# Fitting a nanobody to an Arm DNA-binding domain

How does a binder grip a surface where greasy and polar groups sit side by side? This site on the Arm DNA-binding domain-containing protein from uncultured Alistipes sp. offers a helix bearing tyrosines, aliphatic side chains and an aspartate, next to strands whose backbone can form hydrogen bonds. A nanobody has to cover the nonpolar patches while finding partners for the polar groups it takes out of water.

Target sequence: MERKRFSVTYFLRKARTNKAGLTPILARITTNGVSKEIYIQCLVPADKWSQFKERATGKDKLCQQVNSYLDDYRAIGR

Starting nanobody: EVQLVESGGGLVQPGGSLRLSCAASGRTFRLNMMAWFRQAPGQEREFVAGISPLGQIILYADSVRGRFTNSRDNSKNTLYLQMNSLRAEDTAVYYCAAVFFLETDSGRRASAYDYWGQGTLVTVSS

In silico complex, binder last:
Amino acid sequence: MERKRFSVTYFLRKARTNKAGLTPILARITTNGVSKEIYIQCLVPADKWSQFKERATGKDKLCQQVNSYLDDYRAIGR
Amino acid sequence: EVQLVESGGGLVQPGGSLRLSCAASGRTFRLNMMAWFRQAPGQEREFVAGISPLGQIILYADSVRGRFTNSRDNSKNTLYLQMNSLRAEDTAVYYCAAVFFLETDSGRRASAYDYWGQGTLVTVSS
Repeated sequence: MERKRFSVTYFLRKARTNKAGLTPILARITTNGVSKEIYIQCLVPADKWSQFKERATGKDKLCQQVNSYLDDYRAIGR
Repeated sequence: EVQLVESGGGLVQPGGSLRLSCAASGRTFRLNMMAWFRQAPGQEREFVAGISPLGQIILYADSVRGRFTNSRDNSKNTLYLQMNSLRAEDTAVYYCAAVFFLETDSGRRASAYDYWGQGTLVTVSS
């Protein structure tokens, strides 16, 4: 079975921050050179996000859950 | 493969309450967008409520907002719908639905969901 070439980049859409101060995370998914941006239905406070690391930066439960979700989401694409 | 089983339906008087549950099989429950739909006789399946994988985004149809509460417990692989202030027009078969990759703005459409339960009947009658 042929293995897909797959990459995921996570980024924030700060313009869509909700009333609770949570910002949606999007995934840019690249498969065989073609990219698509999707909402992955996950929110994070913008001040607790590192774009360089593409991860939530806090050690609180919310940030741990977000990072675990991002890891699981990336693993599906393999 | 995801299997979904709804429960908690029954007969209730107007103004009453019911709590529906949807038990999910599979290790990937926490990665699914989940939703409740309902279908009355002779009608198309109608969106009721949706909830994102981490429970951070909760959607409701206008007809149920303020009366129904959608929630999930990822440790028990279970989706819940608390229905209060029930009305005759809430009578329907209620379905649990799931999808792995929900793209933007499709979560209210039945066609967005890949996995469905068999439904549980809710009857609201005096």

All structures and binding changes here are computed rather than measured. Each trial mutates the best design so far, called the reference. Numbering runs sequentially along each chain and follows no antibody scheme.

## Trial 1: R30→Q

Applied to the starting design, R30→Q is predicted to be binding-neutral. This CDR1 position trades a salt bridge with target D72 for a hydrogen bond to it, while binder L31 gains contact with target Y73. A neutral polar partner seems adequate for the aspartate, but the reference keeps its arginine.

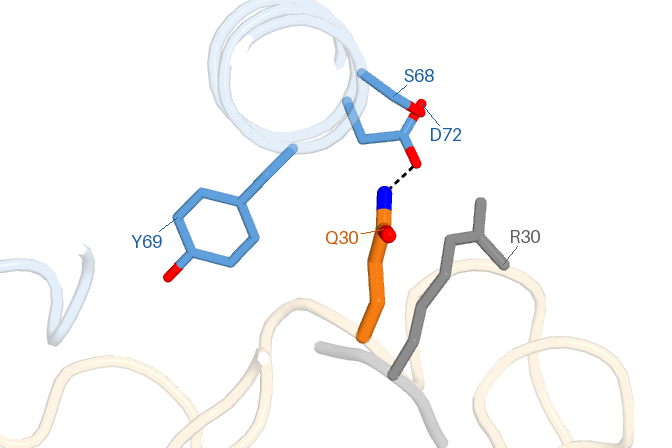
R30→Q beside target S68, Y69 and D72, with the old side chain gray, the new one orange and target residues blue. Each close-up shows one of several predicted models, with close polar atoms joined by dashes; a bond that most other predictions lack is treated as absent in the text.

## Trial 2: E103→Y/T104→G

With E103→Y/T104→G in CDR3, the binder is expected to perform like the reference, which stays. Tyrosine gives up the salt bridge to target K36 but lies against K36 and I38, and glycine loses threonine's contact with target Y39. The new packing may offset the losses.

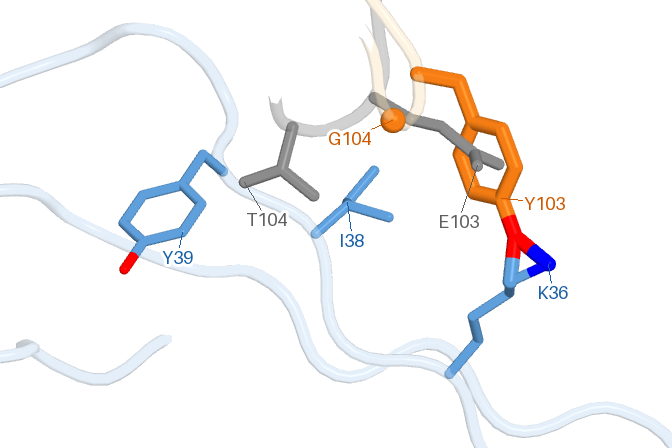
E103→Y/T104→G with target K36, I38 and Y39.

## Trial 3: Q56→N/T104→D

The binder bearing Q56→N/T104→D underperforms the reference in the prediction. In CDR2, Q56 rests against target L43 and hydrogen-bonds to its backbone, while binder T104 meets target Y39. The variant cannot be placed reliably. Asparagine, one carbon shorter, may fall short of that backbone, though either mutation could be responsible.

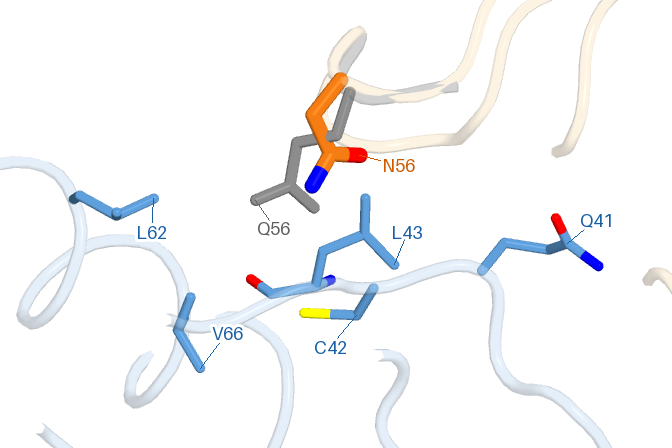
Q56→N laid onto the earlier design's pose, near target Q41, C42 and L43.

## Trial 4: L102→I

In the model, L102→I leaves binding about the same, so leucine stays. This CDR3 residue grazes target Y39 and Q41, whereas isoleucine grazes only Y39, and binder T28 picks up target I76. With so little contact at this stage, the side chain's branching probably matters little.

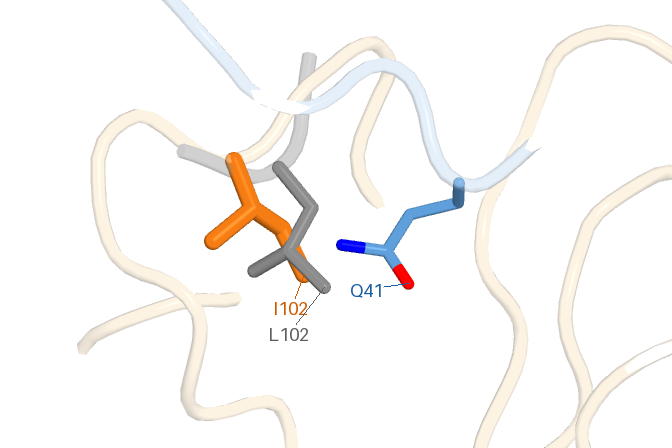
L102→I beside target Q41.

## Trial 5: S52→T/F100→R/T104→D

Given S52→T/F100→R/T104→D, the binder is predicted to outperform the reference, and all three mutations carry forward. Position 52 in CDR2 only brushes target Q41, before and after. In CDR3, the packing of F100 against target I76 and of T104 against target Y39 dwindles to glancing contact. These thinner contacts do not explain the gain, and no single mutation can take the credit.

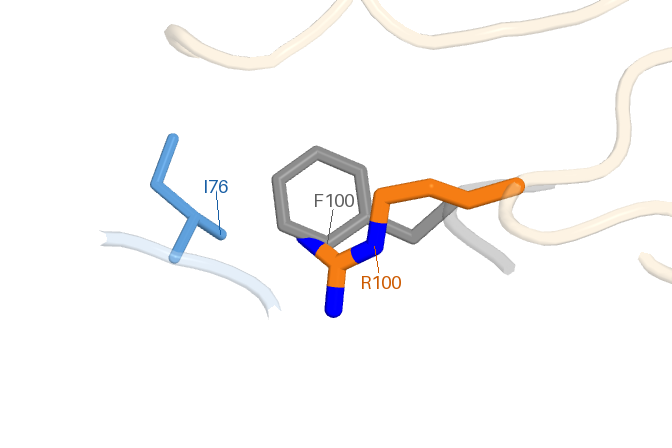
F100→R beside target I76.

## Trial 6: Q56→E

The binder bearing Q56→E falls far below the reference in predicted binding. Glutamine packs against target L43 and bonds to its backbone, while the glutamate variant has no dependable placement. The two side chains are almost the same shape, but glutamate is charged and cannot donate a hydrogen bond, which suggests that this spot needs a neutral donor.

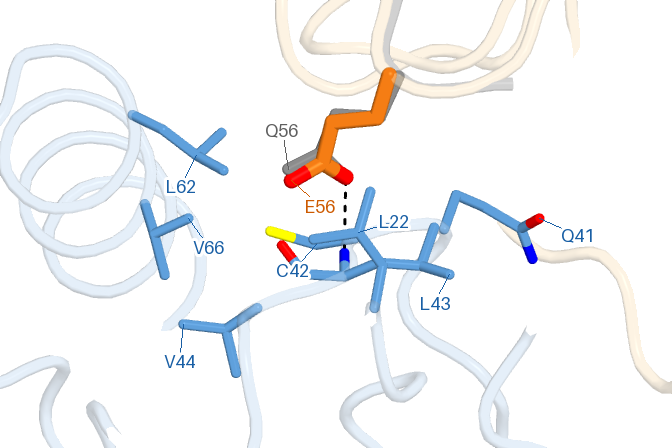
Q56→E among target L22, Q41, C42, L43 and V44.

## Trial 7: I58→R/E103→R

Applied to the reference, I58→R/E103→R is predicted to disfavor binding. Position 58 in CDR2 makes no lasting target contact in either form. Binder R103 loses glutamate's salt bridge to target K36 and finds no replacement. Tyrosine was tolerated here in trial 2, so the trouble may be a positive charge near the lysine, although R58 could also contribute.

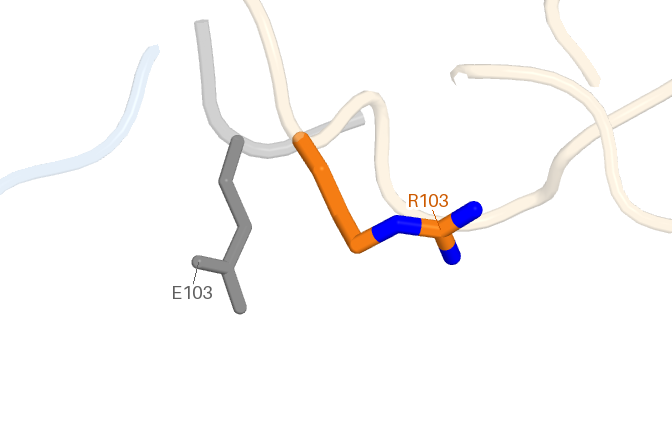
E103→R with the old binder laid onto the new pose and no target residue close enough to draw.

## Trial 8: R30→S/F101→Y

With R30→S/F101→Y, the binder is expected to underperform the reference by a wide margin. In the reference, R30 pairs with target D72, and F101 in CDR3 sits against target Y73 and G77. The variant's position is uncertain. Serine may be too short to reach the aspartate, and tyrosine's hydroxyl may be costly to bury.

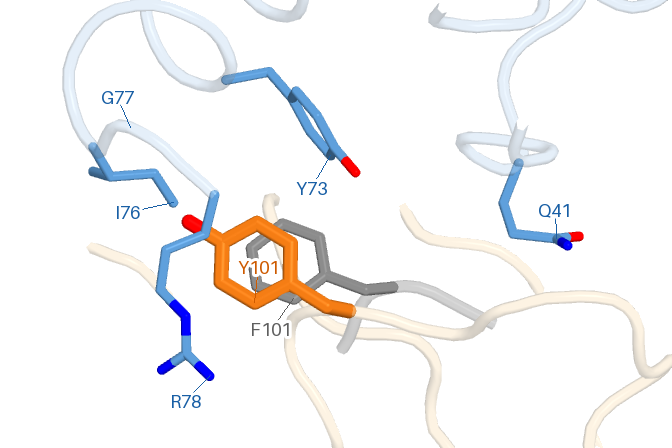
F101→Y with target Y73, I76, G77 and R78.

## Trial 9: L31→F/P53→Q/F101→Y

The binder bearing L31→F/P53→Q/F101→Y does far worse than the reference in the model. Beforehand, L31 in CDR1 covers target Y69, D72 and I76, P53 in CDR2 meets target Q41 and Y69, and F101 meets target Y73 and G77. No trustworthy arrangement emerges afterward. All three replacements are larger, so crowding is plausible.

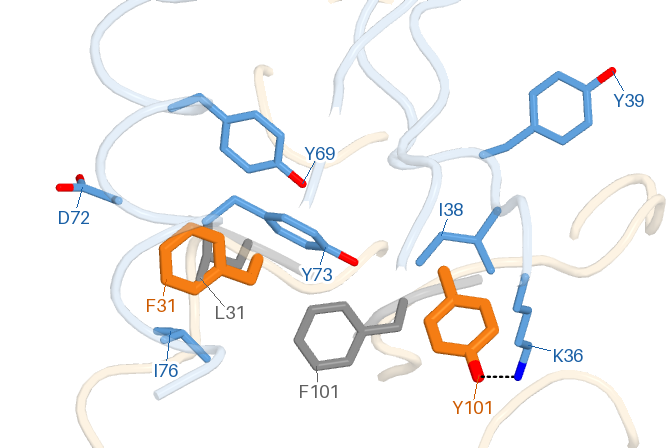
L31→F/F101→Y near target I38, Y69, D72, Y73 and I76.

## Trial 10: Q56→I

On its own, Q56→I strongly disfavors predicted binding, and the model finds no convincing fit. Isoleucine might seem a good neighbor for target L43, but its side chain cannot make glutamine's hydrogen bond to the backbone. Together with the glutamate result, this points to the amide as the valuable feature.

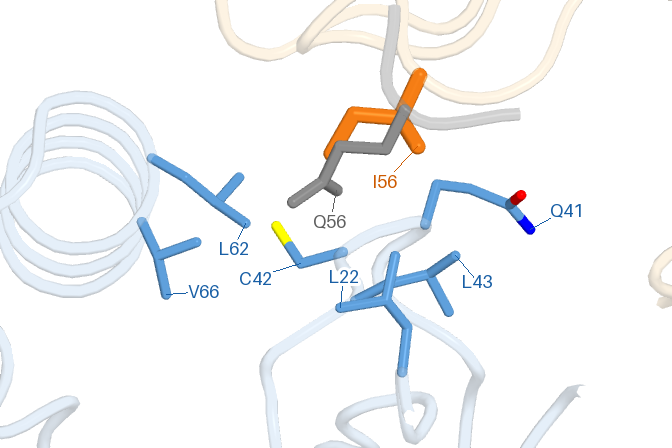
Q56→I among target L22, C42, L43, L62 and V66.

## Trial 11: V99→I

With V99→I, the binder is predicted to outperform the reference and replaces it. Neither side chain at this CDR3 position holds a contact with the target, but binder D104 gains a backbone hydrogen bond to target Q41. The extra carbon may act indirectly, by adjusting how the loop sits.

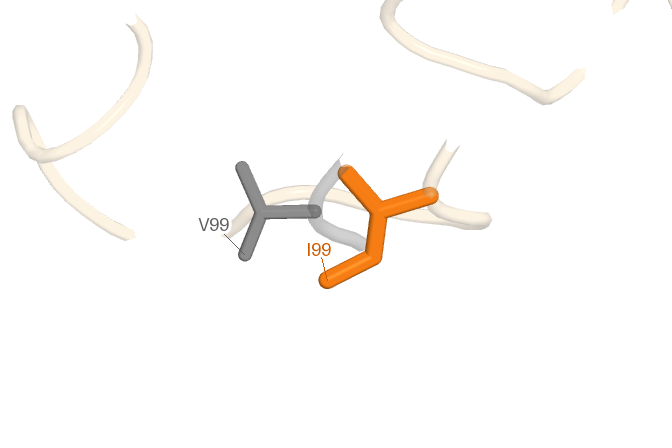
V99→I, with no target residue close enough to draw.

## Trial 12: R30→P/Q56→I/D104→S

The binder bearing R30→P/Q56→I/D104→S is computed to trail far behind the reference. The original residues supply the salt bridge to target D72, packing against target L22 and L43, and hydrogen bonds to L43 and Q41. The variant's contacts cannot be read with confidence. Q56→I was very damaging alone and may be enough to account for this.

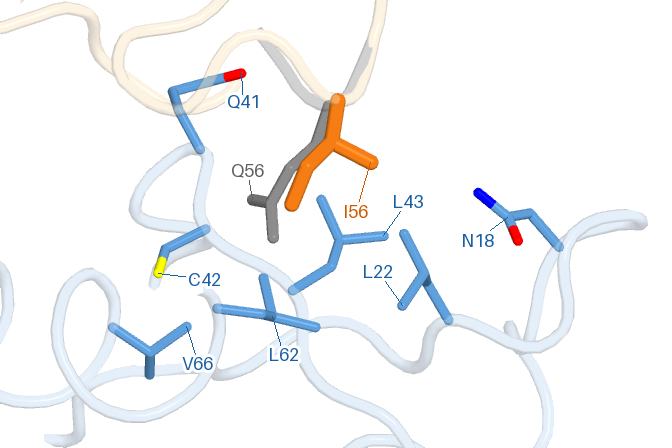
Q56→I laid onto the earlier design's pose, near target N18, L22, Q41 and L43.

## Trial 13: L54→M

Applied to the reference, L54→M disfavors binding in the model. Leucine in CDR2 nestles against target Q65 and V66, and methionine keeps both while also reaching C42 and Y69. The wider reach does not explain the loss, though holding a more flexible side chain still may cost more than it returns.

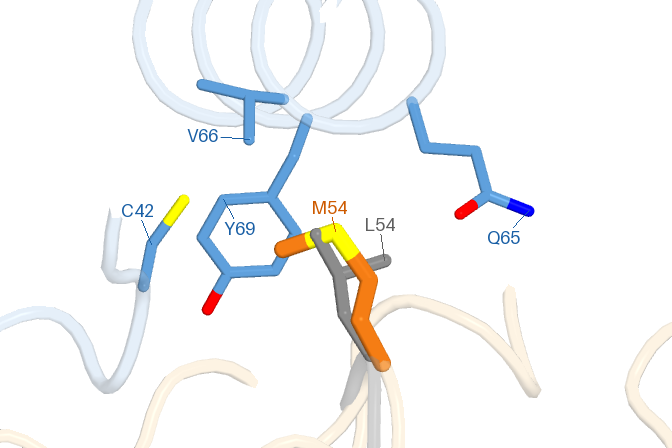
L54→M with target C42, Q65, V66 and Y69.

## Trial 14: L31→T/I57→L

With L31→T/I57→L, the binder is expected to outperform the reference, and both mutations are kept. Threonine retains leucine's contact with target D72 but lets go of Y69. In CDR2, I57 leans on target L43, whereas L57 only skims N18 and L43. Binder F101 gains contact with target D72. A smaller residue at 31 may let that ring settle against the helix, but neither mutation is tested alone.

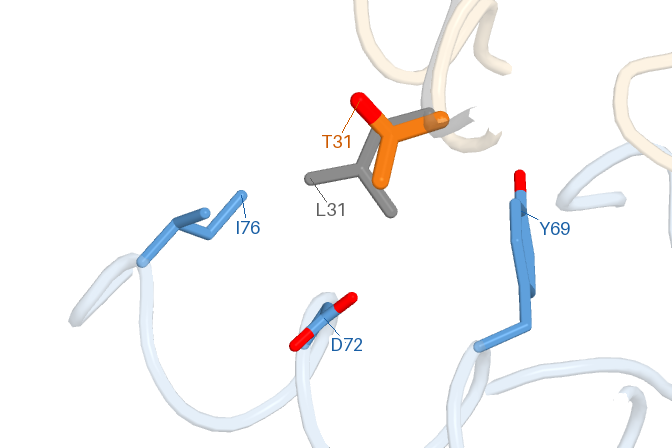
L31→T beside target Y69, D72 and I76.

## Trial 15: T31→V/F101→Y/L102→N

The binder bearing T31→V/F101→Y/L102→N greatly underperforms the reference in the prediction. F101 lies across target Y69, D72, Y73 and I76, but Y101 moves to target I38, and V31 spreads over the vacated patch. Position 102 loosens its contact with target Q41, and binder E103 loses its hydrogen bond to target Y73.

Binder T28, M33 and L54 gain contacts with target I76, Q41 and Y69, respectively. These apparently cannot make up for the rearranged CDR3.

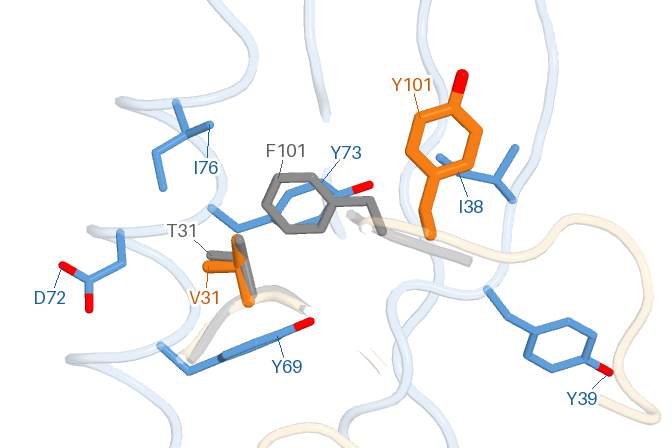
T31→V/F101→Y with the old binder laid onto the new pose, near target I38, Y69, D72, Y73 and I76.

## Trial 16: L57→Y/F101→W/E103→D

Together, L57→Y/F101→W/E103→D sharply disfavor predicted binding and leave the complex poorly defined. In the reference, L57 is peripheral and F101 covers the target helix. Binder E103 touches target I38, hydrogen-bonds to Y73 and forms a salt bridge with R78. Tryptophan may be too bulky and aspartate too short, but the effects cannot be separated.

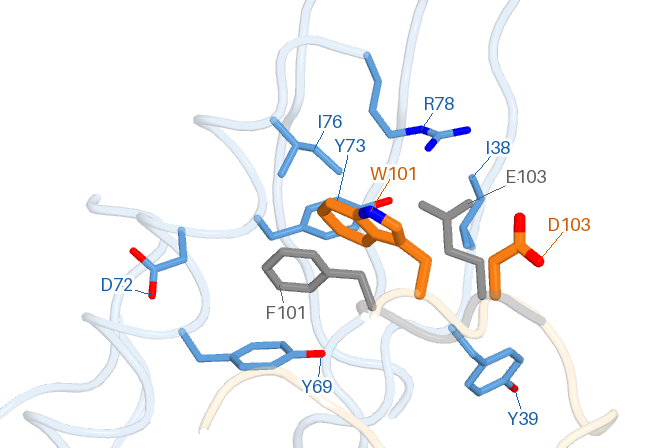
F101→W/E103→D laid onto the earlier design's pose, near target I38, Y69, Y73, I76 and R78.

## Trial 17: R30→H/P53→L

With R30→H/P53→L, the binder is modelled as far weaker than the reference. R30 bonds to target S68 and D72, and P53 fits against target Q41 and Y69, while the variant has no reliable binding geometry. Histidine may lack the reach of arginine or glutamine, and losing proline may reshape CDR2.

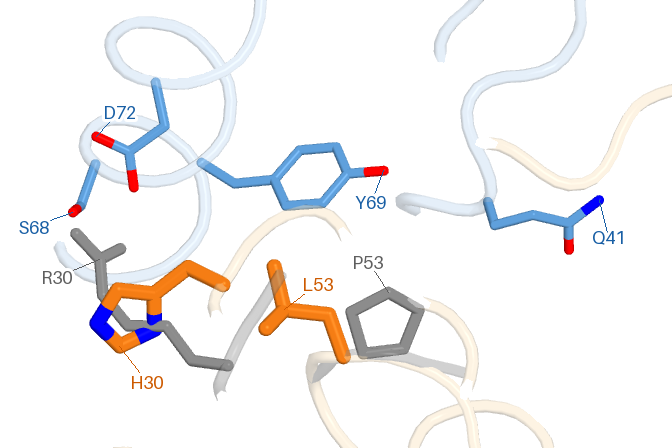
R30→H/P53→L with target Q41, S68, Y69 and D72.

## The resulting design

The best design is the one from trial 14, carrying L31→T/S52→T/I57→L/V99→I/F100→R/T104→D. It is predicted to bind far better than the start, and its interface is modelled with confidence.

Final nanobody: EVQLVESGGGLVQPGGSLRLSCAASGRTFRTNMMAWFRQAPGQEREFVAGITPLGQLILYADSVRGRFTNSRDNSKNTLYLQMNSLRAEDTAVYYCAAIRFLEDDSGRRASAYDYWGQGTLVTVSS

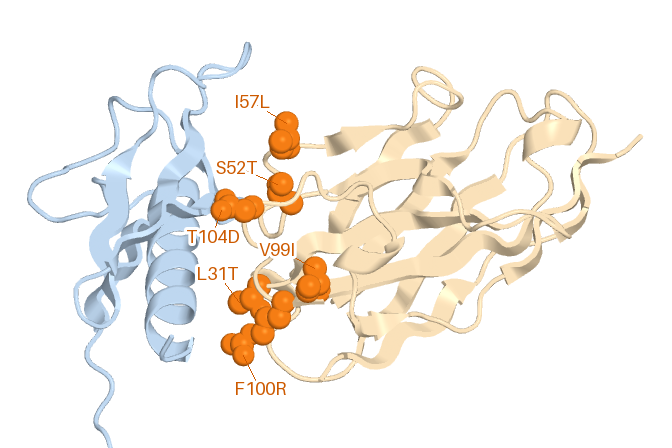
The whole final complex, with the target pale blue, the binder pale orange and side chains that differ from the start as orange spheres.

## What this target wants

The predictions most clearly favor glutamine at binder position 56, where it hydrogen-bonds to the backbone of target L43. Along the target helix, they favor a long polar residue at binder position 30, arginine or glutamine, to meet target D72. The preferred design puts a small threonine at 31, proline at 53 against target Q41 and Y69, and leucine at 54 against target Q65 and V66.

In CDR3, the favored arrangement lays F101 across target Y69, D72, Y73 and I76, with E103 reaching target Y73 and R78. Binder L102 packs against target Q41, while D104 and D105 use their backbones to bond to target Y39 and Q41. Isoleucine at 99 helps without a steady contact of its own.

The predictions argue directly against glutamate or isoleucine at 56 and methionine at 54. They also caution against replacing P53, enlarging F101 or putting arginine at 103, although those changes are only seen alongside others. Extra contacts alone are a poor guide on this surface, where the favored designs keep the amide, the salt bridge to target D72 and the phenyl ring while the residues around them change.